Q: How does a small helical binder cover a site where greasy leucine, isoleucine and tryptophan side chains lie among charges of both signs? The target is the Na+-translocating membrane potential-generating system MpsC domain-containing protein of Bacillus sp. SJS.

The target sequence, possibly a single domain, is: MLFFYRGDRMSKGEMEDIISRLITKWEKEYLGRGPLQVKTSILDHAVLVVLKGVLTPAEQKISETESGLLSVKKIRAELVESGADELKQIVSSATGMEIMSFHTDISTRTGERVMVFLMG

The starting 69-residue minibinder is: SEPDERQLRALKMLAELVAEELGKGDPNAREKLEMVIEQLESLKEKVAGDPELRKRVEEVIEWIKKQIQ

Folding the sequences together gives this model.
């Protein structure tokens, strides 16, 4: 377990920063652009990640109607689903935690994405 | 296997990020890269039955050692 946040080699805050930077790197490499901000909080049974600035201006404008909002959410869900196993491995490798499930959604009104990595 | 390949890719991403910090003079980056090597050595043993993947793991380990030199 390479980066234990519970005092072996790295503080919790340093681990949270590492995870944020890894997810930013993944988004740039996998999606072609990174978010404006990423904040990670490590909890007892979960890792919570909040990403800001994930929508393009075009997506924000399309999301102003209900049908457009559903379309943007559907496309974003498909992108996340294609990368979910890799995201879980990234968090697992960095923390040493076994990640059992991954949940995510996007707020088209705020341009924020939430990622939740749950331990079993 | 696919889970082992994902683990290798994740560890390589982590190594690349820490190697950038080494180049910026982070005093802890060398130790972090050595910790990534430890994980990769463990992965190498785990994939002993897959010569192609084992070779890829060894290549990442060697790349990291060159960054530390």
């Amino acid at each position: 377990m390479l980066f234990f946040y519970r005092g072996d080699r790295m503080s919790k805050g340093e681990m949270e920063d590492i995870i944020s930077r890894l997810i930013t790197k993944w988004e740039k490499e996998y999606l072609g652009r990174g978010p404006l901000q990423v904040k990670t909080s490590i909890l007892d049974h979960a890792v919570l990640v909040v990403l800001k600035g994930v929508l393009t201006p075009a997506e924000q404008k399309i999301s102003e109607t209900e049908s457009g909002l559903l379309s943007v959410k559907k496309i974003r869900a498909e992108l996340v689903e294609s990368g979910a196993d890799e995201l879980k491995q990234i968090v697992s490798s960095a923390t040493g935690m076994e990640i059992m499930s991954f949940h995510t959604d996007i707020s088209t009104r705020t341009g924020e994405r939430v990622m939740v990595f749950l331990m079993g | 296997s696919e889970p082992d390949e994902r683990q290798l890719r994740a560890l390589k991403m982590l190594a690349e990020l820490v190697a950038e910090e080494l180049g910026k003079g982070d005093p802890n980056a060398r130790e972090k890269l050595e910790m990534v090597i430890e994980q990769l050595e463990s992965l190498k043993e785990k994939v002993a039955g897959d010569p192609e993947l084992r070779k890829r793991v060894e290549e990442v380990i060697e790349w990291i050692k060159k960054q530390i030199q």

A: It meets the site with its first two helices, which also mix nonpolar and charged residues. All structures and outcomes here are a structural model's predictions, plausible but unconfirmed by measurement.

Q: With that as the working design, true or false: E to L at position 16, with L to R at position 17, would boost predicted affinity.

A: False; predicted affinity goes down. In the first helix, binder E16 forms a salt bridge with target K25, and binder L17 rests against target R21 and L22. The variant cannot be placed reliably. Losing the bridge or bringing arginine beside arginine could each be responsible.

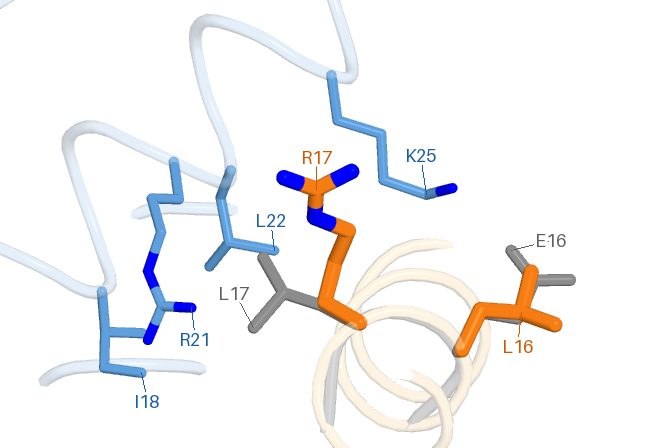
L to R at position 17 and E to L at position 16, overlaid on the earlier pose, with old side chains gray, new ones orange, and target I18, R21, L22 and K25 blue. Here and below, any dashes link polar atoms that lie close in one sampled model; some don't hold up in repeat predictions, and the text doesn't count them.

Q: Does R to Q at position 6 reduce the expected affinity?

A: Yes, the model expects a drop. Binder R6, early in the first helix, lies against target D85 and Q89. With glutamine the binding pose is uncertain, perhaps because this acidic neighborhood suits a long, positive side chain.

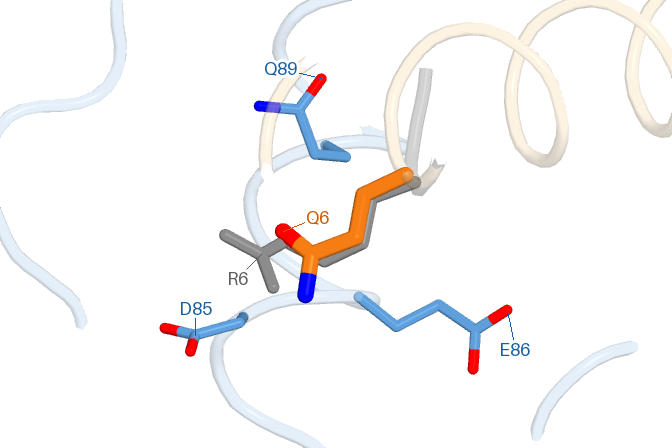
R to Q at position 6, beside target D85, E86 and Q89.

Q: Does R to A at position 6, with E to A at position 16, undermine what the working design does well?

A: Yes, it is predicted to undermine it. Alanine has neither the reach of binder R6 toward target D85 nor the charge that pairs binder E16 with target K25. No dependable pose emerges, and the two effects cannot be separated.

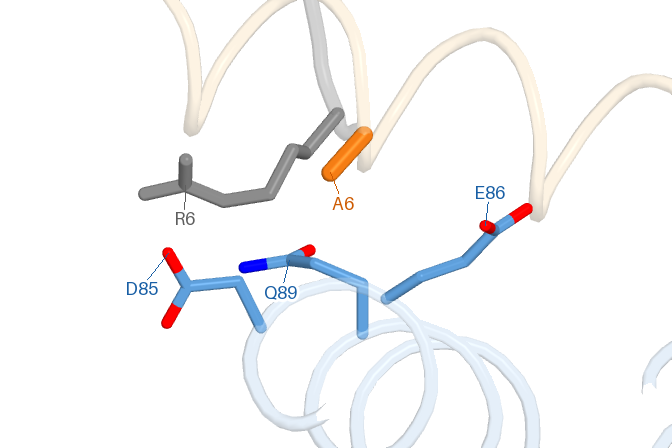
R to A at position 6, with target D85, E86 and Q89.

Q: Would E to Y at position 21 help or hurt the interaction?

A: Neither, really, in the model. Binder E21, late in the first helix, forms a salt bridge with target R21. Tyrosine instead leans on that arginine and hydrogen bonds to it and to target D17. The trade seems even, and the edit is not kept.

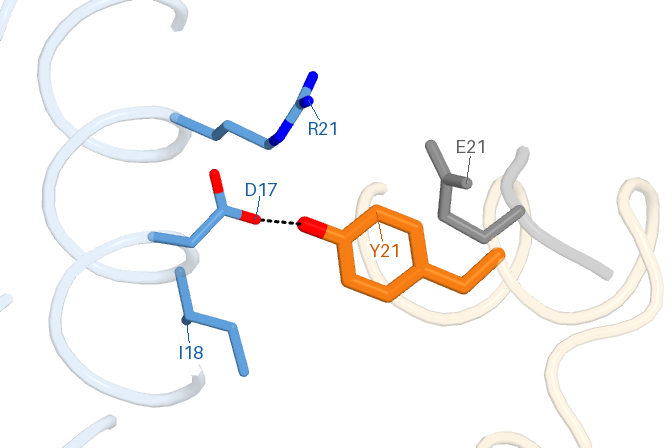
E to Y at position 21, near target D17, I18 and R21.

Q: True or false: E to Y at position 20 would boost computed affinity.

A: False; computed affinity falls. Binder E20, in the first helix, only grazes target K25, yet the tyrosine variant has no clear placement. So faint a contact does not explain the loss.

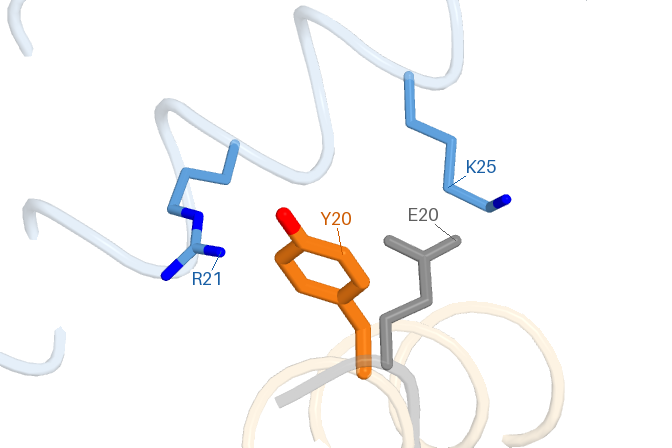
E to Y at position 20, with target R21 and K25.

Q: Does Q to R at position 39 reduce predicted affinity?

A: No, the prediction stays about level, so the working design stands. Binder Q39, in the second helix, touches target L2. Arginine reaches target F3 and hydrogen bonds to the backbone of target S93, but binder L14 and K32 lose contact with that phenylalanine, possibly cancelling the gain.

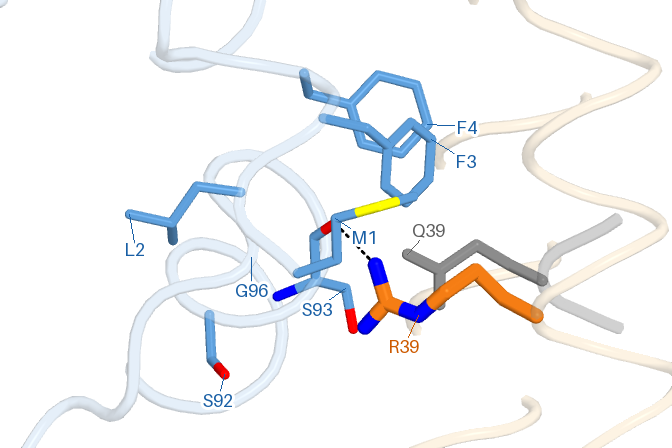
Q to R at position 39, among target L2, F3 and S93.

Q: Does A to V at position 10 undermine the working design?

A: No, it keeps pace in the model. Binder A10, in the first helix, nestles against target Q89 and I90, and valine meets the same residues. A little extra bulk appears tolerable, but alanine stays.

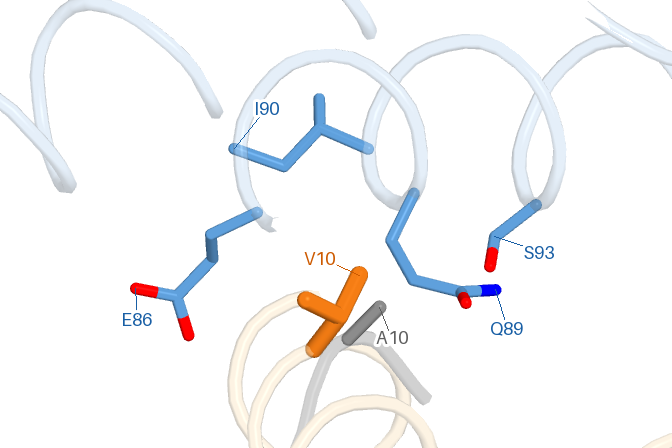
A to V at position 10, beside target E86, Q89, I90 and S93.

Q: Would L to G at position 17 help or hurt?

A: Hurt, by prediction. Glycine removes the binder side chain that covers target R21 and L22, and the pose becomes doubtful. Lost nonpolar contact is a likely cause, though glycine also tends to loosen helices.

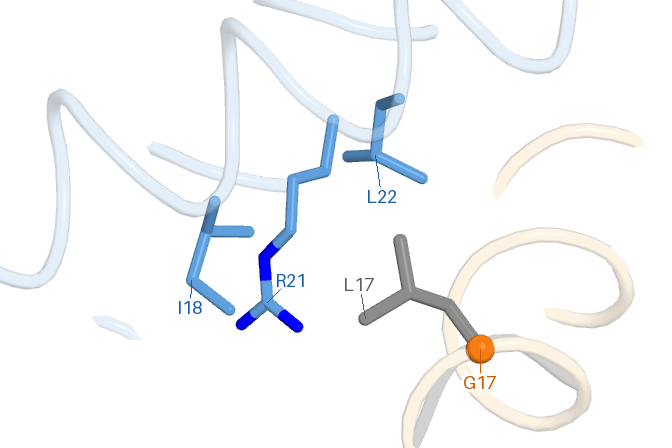
L to G at position 17, overlaid on the earlier pose, with target I18, R21 and L22.

Q: True or false: E to M at position 21 would boost modelled affinity.

A: True, modelled affinity goes up, and the edit joins the working design. The salt bridge to target R21 gives way to a glancing touch, and binder M13 loses contact with target W26. Flexible methionine may suit the arginine's hydrocarbon stem, but these contacts do not account for the gain.

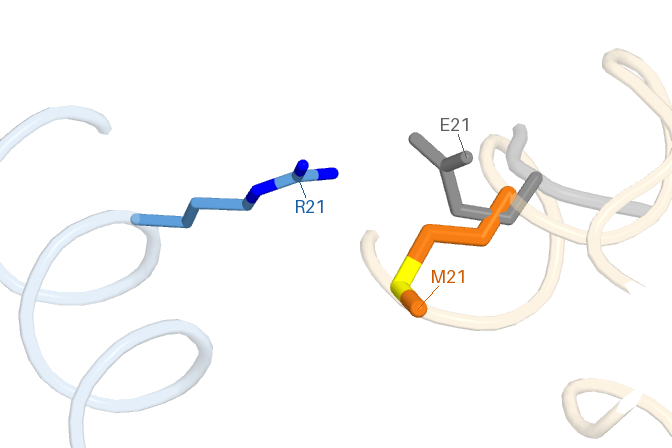
E to M at position 21, next to target R21.

Q: Does Q to K at position 39 reduce the expected affinity?

A: No, it is expected to raise it, and lysine is carried forward. In the current working design, binder Q39 hydrogen bonds to the backbone of target S93, whereas lysine merely brushes target M1. The cause is unclear, and arginine, also positive, brings no gain in the earlier background.

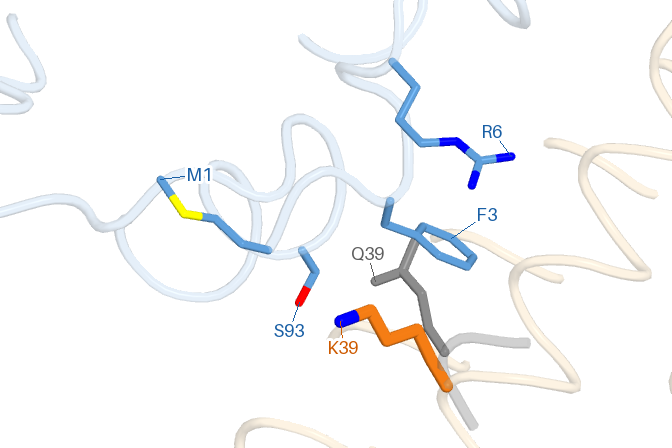
Q to K at position 39, among target M1, F3, R6 and S93.

Q: Does A to E at position 10 undermine what the working design now achieves?

A: Yes, severely, the model predicts. Binder A10 fits against target Q89 and I90, while glutamate leaves no trustworthy pose. It probably crowds the spot and puts a negative charge near target E86.

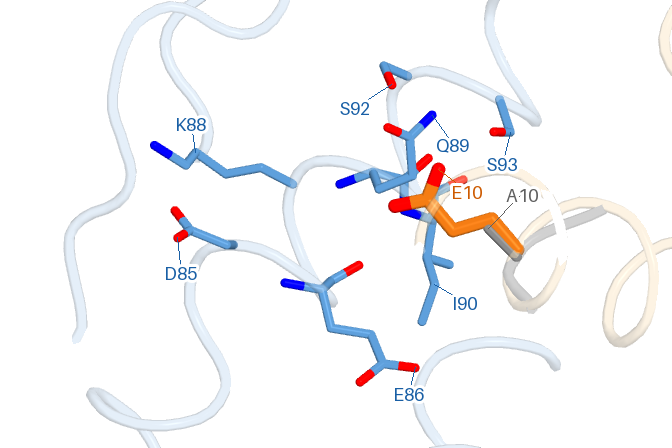
A to E at position 10, overlaid on the earlier pose, with target E86, Q89, I90 and S93.

Q: Would E to K at position 16, with K to Q at position 32, help or hurt?

A: Hurt, and the predicted loss is large. Reversing the charge of binder E16 could ease repulsion from target E29, but sacrifices the salt bridge to target K25. Binder K32, in the second helix, lies along target M10 and I18. The variant's placement is unresolved, and neither edit can be blamed alone.

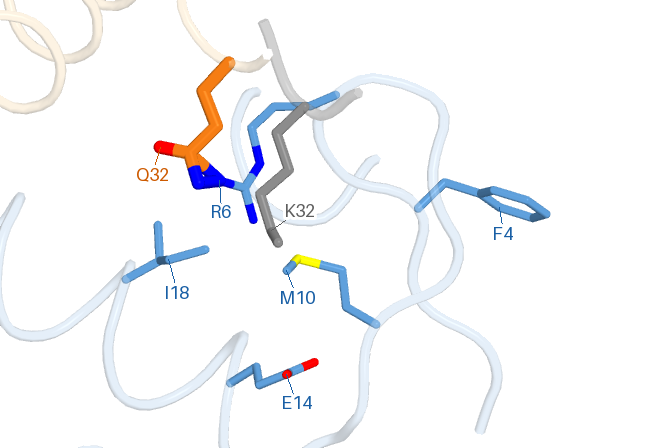
K to Q at position 32, near target M10, E14 and I18.

Q: True or false: A to L at position 10 would boost predicted affinity.

A: False; predicted affinity falls sharply. Alanine's fit against target Q89 and I90 is replaced by no convincing arrangement. Since valine is tolerated while leucine and glutamate are not, the limit is probably side-chain length, whatever the charge.

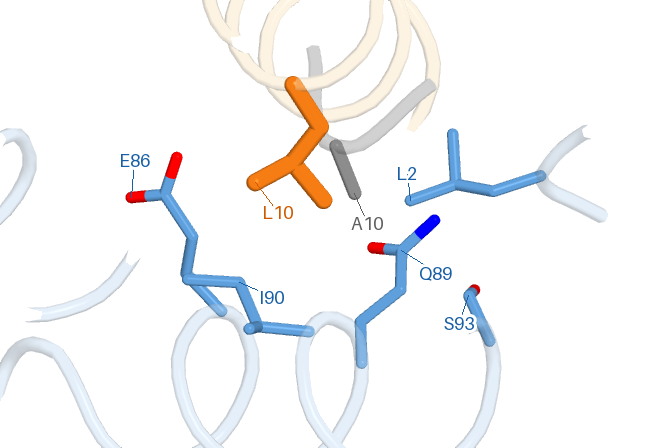
A to L at position 10, among target E86, Q89, I90 and S93.

Q: Does Q to E at position 7, with L to V at position 17, reduce computed affinity?

A: No, computed affinity rises greatly, and both edits enter the working design. Binder E7, in the first helix, keeps glutamine's contact with target Q89. Binder V17 holds target R21 and L22 but gives up target I18. Meanwhile binder L14 gains target L22, and binder M21 settles against target R21. The smaller valine may let the helix seat better, but either edit could supply the benefit.

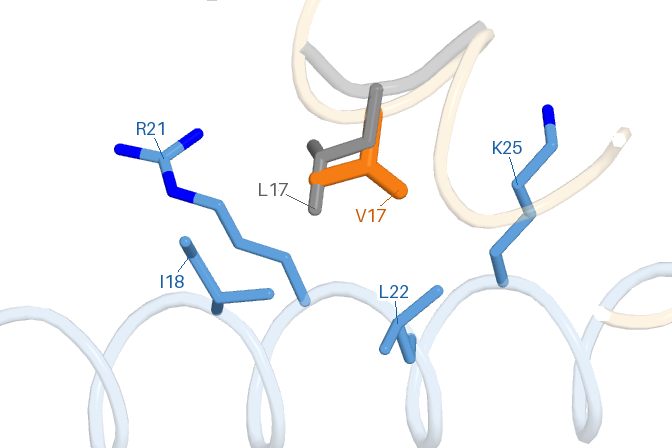
L to V at position 17, with target I18, R21, L22 and K25.

Q: Does K to I at position 32 undermine the working design?

A: Yes, heavily, according to the prediction. Binder K32 now lies along target M10 and I18 and forms a salt bridge with target E14. Isoleucine touches target F4 and M10 but loses the bridge, while binder D26 ends up near the like charge of target E14. Binder M21 also slips off target R21. The position seems to need lysine's charged tip as well as its stem.

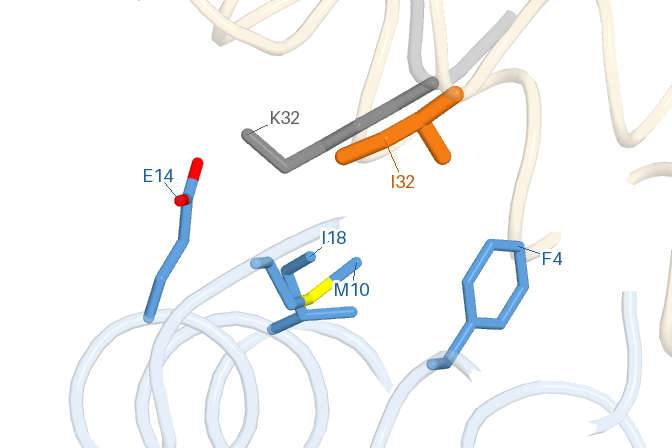
K to I at position 32, beside target F4, M10, E14 and I18.

Q: Would R to H at position 6 help or hurt the interaction?

A: Hurt, by a wide margin in the model. Binder R6 spans target D85, E86 and Q89, forming a salt bridge with the aspartate. Histidine, shorter and mostly neutral, retains only target Q89. As in the glutamine and alanine trials, lost reach and charge are the likely reason.

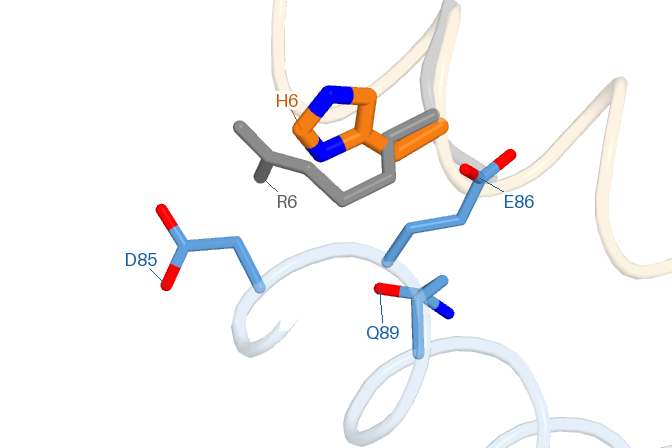
R to H at position 6, with target D85, E86 and Q89.

Q: Which design comes out best overall?

A: The one carrying Q to E at position 7, L to V at position 17, E to M at position 21 and Q to K at position 39. It is predicted to bind far better than the start, with a confidently modelled interface.

Its sequence is: SEPDERELRALKMLAEVVAEMLGKGDPNAREKLEMVIEKLESLKEKVAGDPELRKRVEEVIEWIKKQIQ

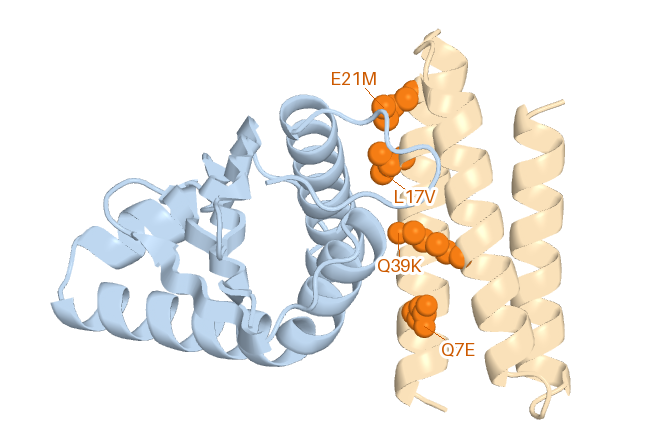
The whole final complex, with the target pale blue, the binder pale orange and the side chains that differ from the start as orange spheres.

Q: So what does this target want from a binder?

A: The predictions favor a compact nonpolar center flanked by matched charges. In the center, binder position 10 should stay small against target Q89 and I90, and position 17 nonpolar against target R21 and L22, with valine doing best alongside binder E7. Binder M13 and L14 complete this patch, though no trial varies them. Methionine at 21 and lysine at 39 are favored for less obvious reasons.

Around the center, the model pairs binder R6 with target D85 and binder K32 with target E14, and single edits support keeping both. Binder R9 meets target E86 but is untested, and binder E16 meets target K25 but is changed only alongside other edits. The predictions argue against long side chains at binder position 10, glycine at 17, tyrosine at 20, and removing the long, positive side chains at 6 and 32.